The target is 6,7-dimethyl-8-ribityllumazine synthase from Bacteroidota.

Target sequence: MIAIVKSNFNQEVTDALLKGCIDCLNETSTPFELFEVPGAVETVGFSNKLVAAKKYAGLIVIGAVIKGDTDHYEYVCDYVVQGHATLAATSPIPIIFGILTTQNEELALERALPTKMNKGKEFAITALEMIELYAKAT

Starting nanobody, numbered sequentially along the chain: QVQLVESGGGLVQAGGSLRLSCAASGSISKVKFDGWYRQAPGKQRELVAAIFSGGRKEYADSVKGRFTLSRDNAKNTVYLQMNSLKPEDTAVYYCNVFYSGTYWGQGTQVTVSS

Modelled complex:
């Protein structure tokens, strides 16, 4: 069972990532549960709660932080990088960092769309690989 | 729970047209994406066209300019208009809907003869 933690901020981008991710998990018959949070920042604390629940073999975190009209872009990027790095270092299950950070929406869509780079599929493949690797290390 | 019923498949000569329909039943309040996939014998299922919650439509390169995705909200139905069909388009076509889970139709056969 994989938990997907998806930010709803920049929803067109994060939904595109989700589609690529889900298509891959379905092709491998991998069960998953979807959790939606308001923004990329909220993915950190919620992922910590899911790790503590001890129900999942791995987490996939999906988000998009796009440089916009305000100067908080760098703060949000720093928060999610530091938060998820700290959580991953202590987590007994793999946590896949699927948060895009881009200068504009066009770059984010190019990476997210299943007809383009389809990064969501790559996140799902990495999750499956890391679940196997973690199982070997225990 | 959601049930999807595809229709509109069949046998057509190359250069012809078909219109596929996917009617949804059950409670669908917010759909994140609707899409059409196809699977030819011995091949993996591939994305043909998708519409996202914001209205953005995406098409596989192999069908761009020939296929058009549309939605009729009053009928809760998604359509795939397939023009200028080629033998390479021969496949079972599946509609797909995601909300809180993934829903697939049973598939409709499209066969394009040369």
């Amino acid at each position: 069972m994989i938990a997907i933690v998806k930010s709803n901020f920049n929803q067109e981008v994060t939904d595109a990532l989700l589609k690529g991710c889900i298509d891959c998990l379905n092709e491998t018959s991998t069960p998953f549960e979807l959790f939606e949070v308001p923004g990329a920042v909220e993915t950190v604390g919620f992922s910590n709660k899911l790790v503590a629940a001890k129900k999942y073999a791995g987490l996939i975190v999906i988000g998009a932080v796009i440089k916009g009209d305000t100067d908080h872009y760098e703060y949000v990027c720093d928060y999610v990088v530091q938060g998820h790095a700290t959580l991953a270092a202590t987590s007994p299950i793999p946590i896949i960092f699927g948060i895009l950070t881009t200068q504009n929406e066009e770059l984010a869509l190019e990476r997210a769309l299943p007809t383009k780079m389809n990064k969501g599929k790559e996140f799902a493949i990495t999750a499956l690989e890391m679940i196997e690797l973690y199982a070997k290390a225990t | 729970q959601v049930q999807l019923v595809e229709s509109g498949g069949g046998l057509v000569q190359a250069g012809g047209s078909l219109r596929l329909s996917c009617a949804a039943s059950g409670s669908i309040s917010k759909v994140k994406f609707d899409g059409w996939y196809r699977q030819a014998p011995g091949k993996q299922r591939e994305l043909v066209a998708a519409i996202f919650s914001g209205g953005r439509k995406e098409y596989a390169d192999s069908v761009k300019g020939r296929f058009t995705l549309s939605r009729d909200n009053a009928k809760n139905t998604v359509y795939l208009q397939m023009n200028s069909l080629k033998p390479e388009d021969t496949a079972v076509y599946y509609c797909n809907v995601f909300y809180s889970g993934t829903y697939w139709g049973q598939g409709t056969q499209v066969t394009v003869s040369s």

Every structure and outcome here is a computed prediction, and nothing has been measured.

## Trial 1

What do Lys32Asp, Phe52Asp and Phe98Trp together do to the starting nanobody?

Prediction: The variant ranks lower, with no reliable pose. In the starting design, Lys32 (CDR1) forms a salt bridge with target Glu36, Phe52 (CDR2) lies against target Asp15, Ala16, Lys19, Leu113 and Pro114, and Phe98 (CDR3) covers target Leu18, Ile22, Phe32 and Leu34. Both new aspartates could face acidic neighbours, but no single mutation can be blamed.

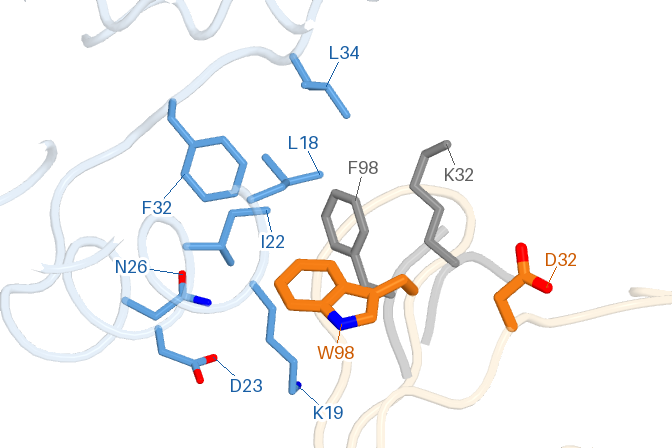
Phe98Trp and Lys32Asp laid onto the earlier pose near target Leu18, Ile22 and Leu34, with old side chains gray, new ones orange and target residues blue. Each close-up shows one of several predicted models, with close polar atoms joined by dashes; some don't hold up in repeat predictions, and the text doesn't count them.

## Trial 2

How does Arg56Asp, in CDR2, fare?

Prediction: The effect is negative. Arg56 rests against target Glu12 and Leu113, whereas the variant cannot be placed with confidence. A short, acidic side chain probably repels the glutamate and offers the leucine little surface.

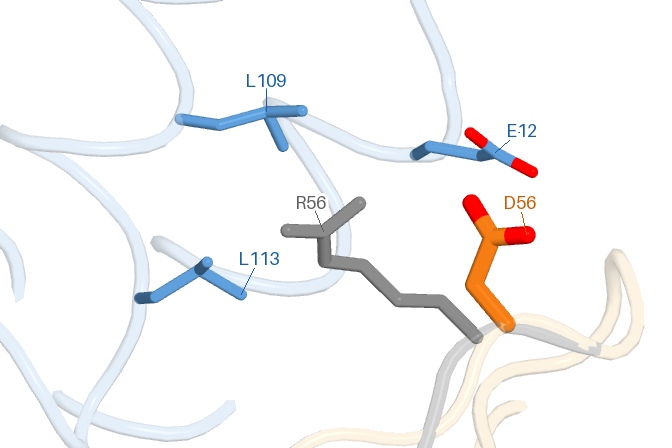
Arg56Asp with target Glu12, Leu109 and Leu113.

## Trial 3

What follows from Phe33Trp in CDR1?

Prediction: The variant ranks far higher and becomes the incumbent. Phe33 contacts only target Lys19, while Trp33 also reaches target Leu18. Binder Lys32 gains contact with Leu18 and framework Leu47 with Lys19, although binder Ser53 loses its hydrogen bond to target Asp15. The larger ring plausibly buries more of this target helix.

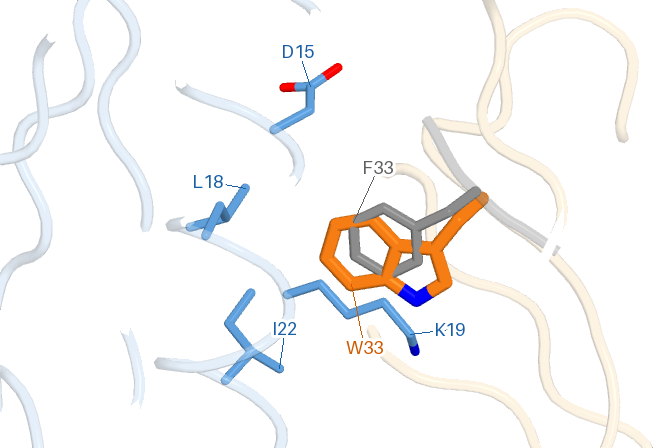
Phe33Trp with target Asp15, Leu18, Lys19 and Ile22.

## Trial 4

What is the effect of Phe52Asn on the incumbent?

Prediction: The variant is far less likely to bind, by the model, and has no dependable pose. In the incumbent, Phe52 covers target Asp15, Ala16 and Lys19. A small polar amide probably cannot replace the broad face of a ring.

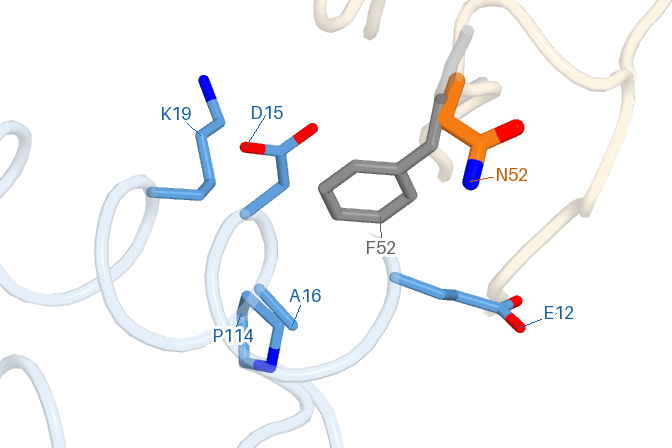
Phe52Asn with target Glu12, Asp15, Ala16, Lys19 and Pro114.

## Trial 5

How does Trp33Gln compare?

Prediction: It ranks far lower, and its placement is uncertain. Trp33 lies across target Leu18 and Lys19, whose long hydrocarbon stem can pack much like a nonpolar side chain. Glutamine, narrower and more polar, presumably covers them poorly.

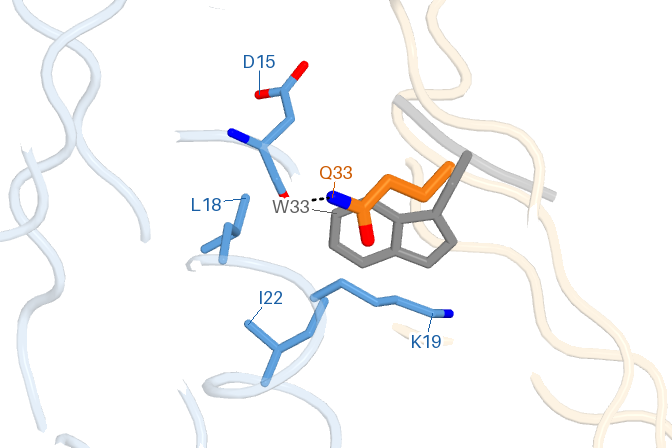
Trp33Gln with target Asp15, Leu18, Lys19 and Ile22.

## Trial 6

What happens with Lys32Leu, Glu58Ile and Phe98Ala combined?

Prediction: The effect is strongly negative, and no trustworthy pose emerges. In the incumbent, Lys32 forms salt bridges with target Asp15 and Glu36, Glu58 (CDR2) hydrogen-bonds to target Thr115, and Phe98 contacts target Ile22 and Leu34. The replacements lack the charge, hydrogen-bonding group and bulk for these jobs, though their separate costs are unknown.

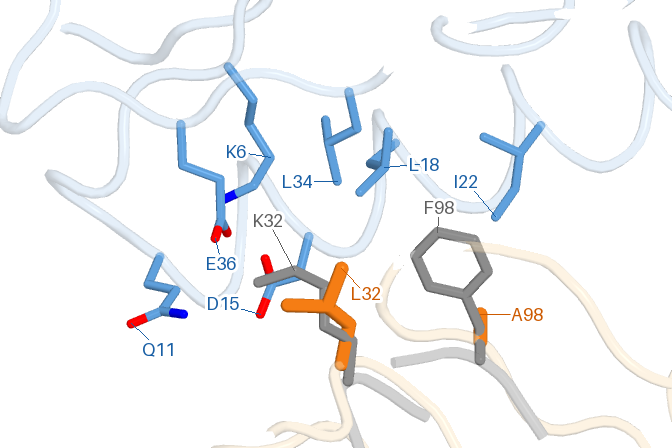
Lys32Leu and Phe98Ala with target Asp15, Leu18, Ile22, Leu34 and Glu36.

## Trial 7

Where does Thr102Ile, in CDR3, rank?

Prediction: It ranks lower than the incumbent. Thr102 hydrogen-bonds to target Asn26, and Ile102 exchanges that bond for contact with target Ile22. In this setting, the hydroxyl's bond seems worth more than the added nonpolar packing.

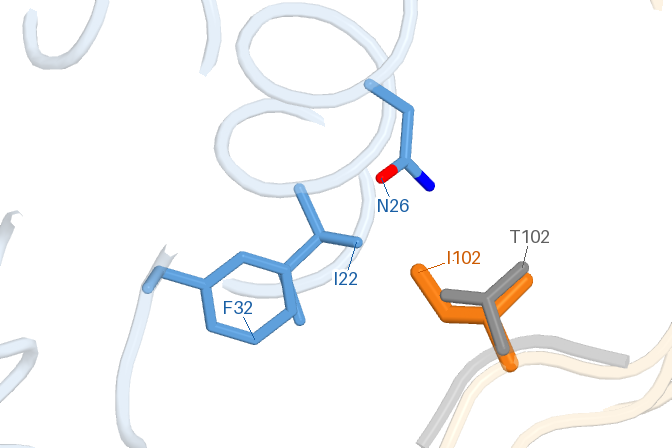
Thr102Ile with target Ile22, Asn26 and Phe32.

## Trial 8

What does Phe98Val do by itself?

Prediction: By the model, it leaves the nanobody far less likely to bind, with no well-defined pose. Phe98 reaches target Ile22 and Leu34. Valine is also nonpolar but much shorter, suggesting that this patch needs reach as well as hydrophobicity.

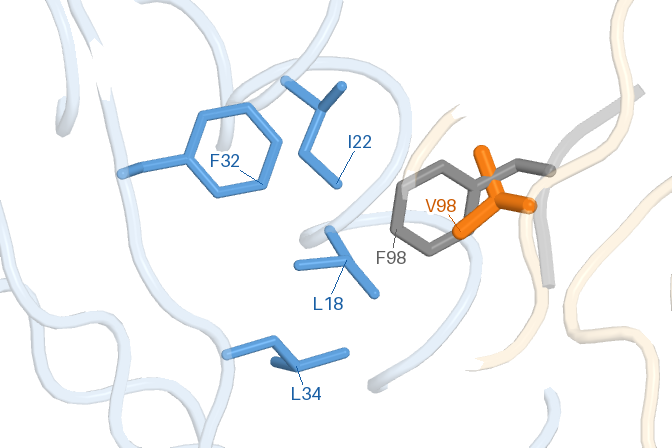
Phe98Val with target Leu18, Ile22, Phe32 and Leu34.

## Trial 9

What comes of Phe52Tyr, Gly54Lys and Arg56Tyr, all in CDR2?

Prediction: The effect is positive, and all three are carried into the new incumbent. Tyr52 keeps the phenylalanine's contacts and adds target Glu12 and Leu113. Gly54 has no steady partner, whereas Lys54 lies against Glu12. Tyr56 gives up the arginine's salt bridge with Glu12 but meets target Leu109 and Leu113.

Binder residues 54, 55 and 56 now each make a backbone hydrogen bond with Glu12, and binder Leu47 reaches target Pro114. Elsewhere, binder Thr102 loses its bond to target Asn26. The loop appears better seated, but the credit belongs to the set.

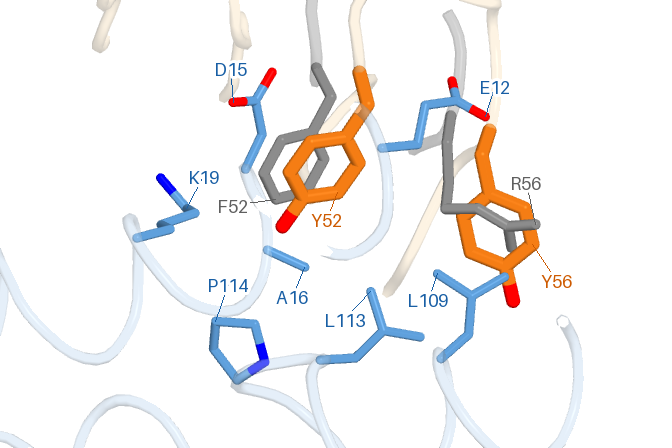
Phe52Tyr and Arg56Tyr with target Glu12, Asp15, Lys19, Leu109 and Leu113.

## Trial 10

How does Thr102Ile fare on this incumbent?

Prediction: It ranks higher and is kept. Thr102 now only grazes target Ile22 and Asn26, so unlike in trial 7 there is probably no bond to forfeit. Ile102 itself just brushes Ile22, while binder Trp33 gains contact with that residue and binder Phe98 loses it. These small changes do not clearly explain the gain.

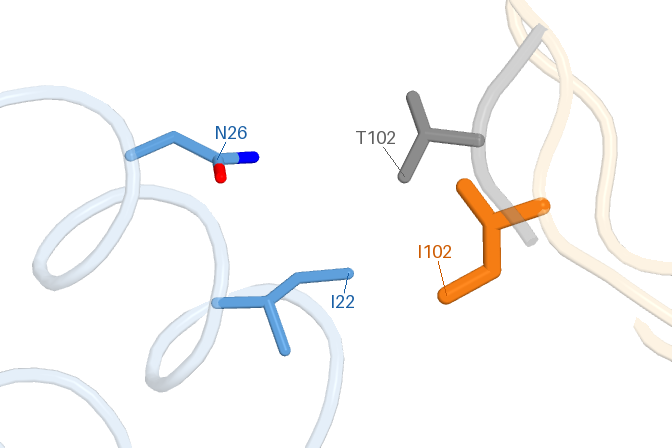
Thr102Ile with target Ile22 and Asn26.

## Trial 11

What is the joint effect of Gly55Asp, Glu58Ile and Phe98Pro?

Prediction: It is strongly negative, and the pose is unresolved. In the incumbent, Gly55 bonds through its backbone to target Glu12, Glu58 bonds to both side chain and backbone of target Thr115, and Phe98 covers target Leu18 and Leu34. Charge repulsion, lost hydrogen bonds and a proline-constrained CDR3 could each contribute.

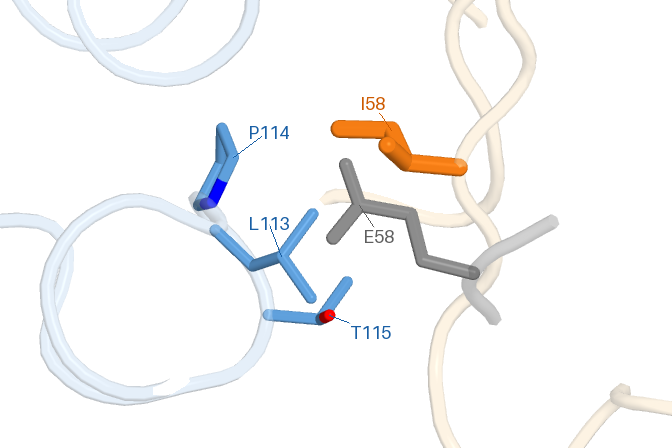
Glu58Ile with target Leu113, Pro114 and Thr115.

## Trial 12

How does the incumbent respond to Tyr52Asp, Tyr56Trp and Ile102Gln?

Prediction: The variant ranks far lower. The pose shifts, and neither Asp52 nor Trp56 holds a steady contact, whereas the tyrosines span target Glu12 to Lys19 and reach Leu109 and Leu113. Binder Tyr37 loses its hydrogen bond to target Lys19. Gln102 bonds to target Asn26 and touches target Phe32, but the new contacts apparently cannot offset the loss of CDR2's hold.

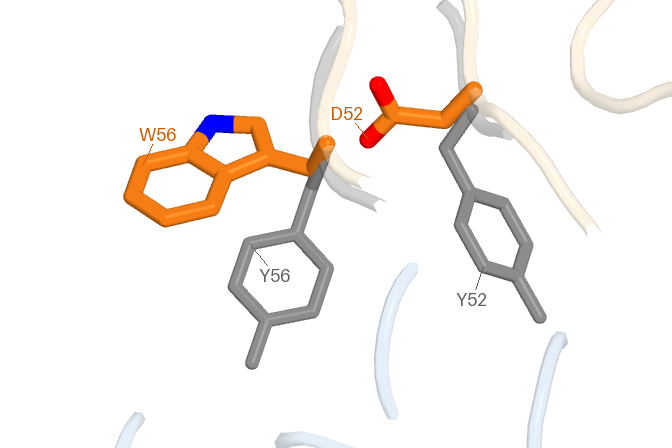
Tyr52Asp and Tyr56Trp, with the old binder laid onto the new pose and no target residue in drawing range.

## Trial 13

What does Phe98Arg do?

Prediction: The variant is less likely to bind, by the model. Arg98 keeps the contact with target Leu18 and forms salt bridges with target Asp15 and Glu36, but it leaves target Leu34 and approaches the like-charged target Lys6. The ion pairs seem a poor exchange for the ring's nonpolar packing.

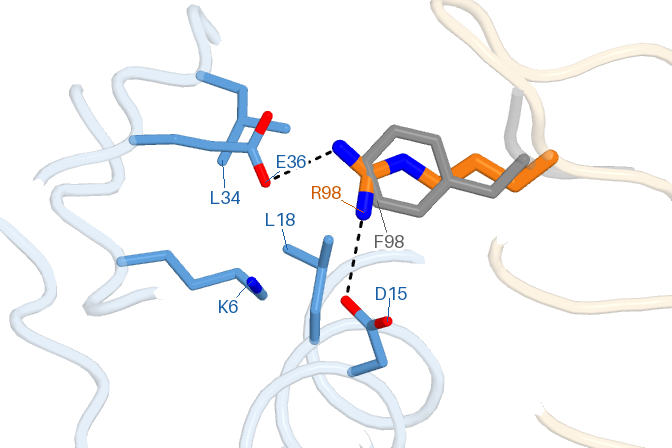
Phe98Arg with target Lys6, Asp15, Leu18, Leu34 and Glu36.

## Trial 14

What is the result of Gly55Met?

Prediction: The variant ranks far lower. The backbone bond to target Glu12 survives, and binder Lys32 gains a salt bridge with target Asp15, but binder Trp33 loses target Ile22 and binder Phe98 loses target Leu18. These changes only partly explain so large a drop. The CDR2 turn may need a backbone shape that glycine adopts most easily.

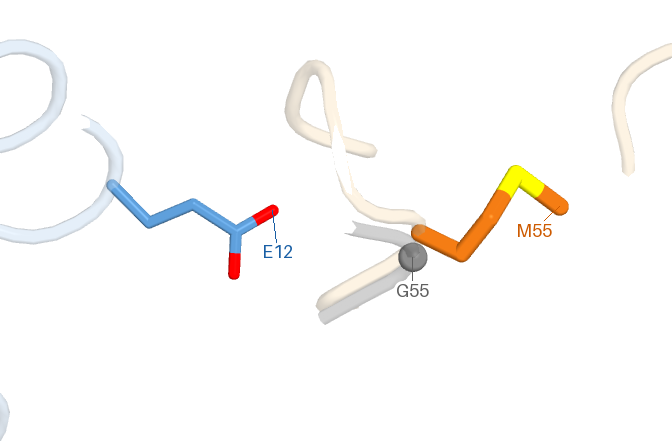
Gly55Met with target Glu12.

## Trial 15

How do Tyr52Lys, Tyr59Thr and Phe98Glu perform together?

Prediction: Their effect is strongly negative, with no reliable pose. Tyr59 (CDR2) only skims target Thr115, but Tyr52 and Phe98 both pack against the target. Putting charges in place of those two rings is a plausible cause, though neither mutation is isolated.

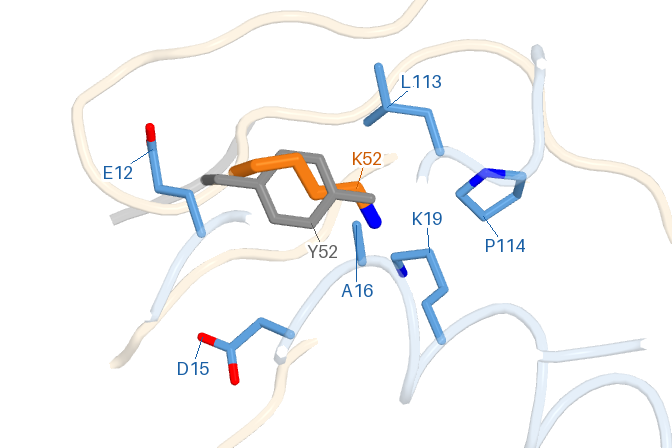
Tyr52Lys laid onto the earlier pose near target Glu12, Asp15, Ala16, Lys19 and Leu113.

## Trial 16

What happens with Trp33Phe, Tyr52Lys and Ser53Pro?

Prediction: The model makes this variant far less likely to bind and cannot place it confidently. Trp33 covers target Asp15, Leu18, Lys19 and Ile22, and trial 3 suggests that phenylalanine covers less. Lys52 removes the ring beside target Ala16. Ser53 makes only glancing contact with target Gln11 and Glu12, but proline could distort CDR2. The individual effects cannot be separated.

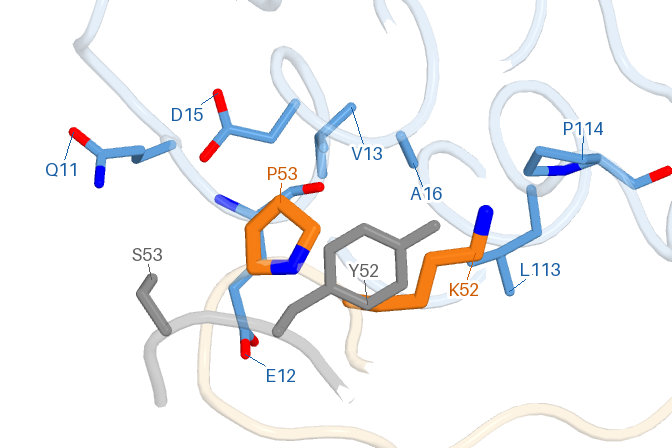
Tyr52Lys and Ser53Pro laid onto the earlier pose near target Gln11, Glu12, Asp15 and Ala16.

## What the predictions favor

The best design is the incumbent from trial 10, carrying Phe33Trp, Phe52Tyr, Gly54Lys, Arg56Tyr and Thr102Ile. It ranks far higher than the start and has a confidently predicted interface.

Final sequence: QVQLVESGGGLVQAGGSLRLSCAASGSISKVKWDGWYRQAPGKQRELVAAIYSKGYKEYADSVKGRFTLSRDNAKNTVYLQMNSLKPEDTAVYYCNVFYSGIYWGQGTQVTVSS

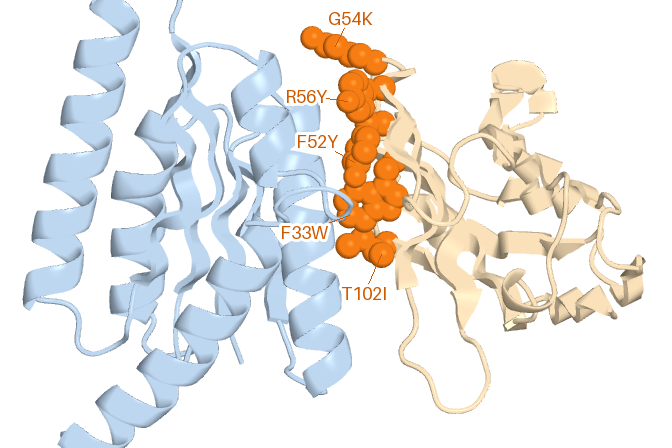
The final complex, with the target pale blue, the binder pale orange and side chains that differ from the start as orange spheres.

The predictions favor aromatic side chains at three binder positions: tryptophan at 33 over target Leu18, Lys19 and Ile22, tyrosine or phenylalanine at 52 over target Asp15, Ala16 and Lys19, and phenylalanine at 98 against target Leu18 and Leu34. In CDR2, they favor Gly55 and, as a set with Tyr52, Lys54 and Tyr56, which together give backbone bonds to target Glu12 and packing against target Leu109 and Leu113.

Polar contacts persist around this core: binder Tyr37 and Asn96 with target Lys19, Tyr37 with target Asp23, binder Glu58 with target Thr115, and binder Lys32 with target Glu36. None is tested alone. Binder position 102 depends on context, with threonine favored while it bonds to target Asn26 and isoleucine once that bond is gone.

The changes to avoid, by these predictions, are smaller, polar or charged replacements for the rings at binder positions 33, 52 and 98, an acid at 56 beside target Glu12, and a bulky side chain at 55.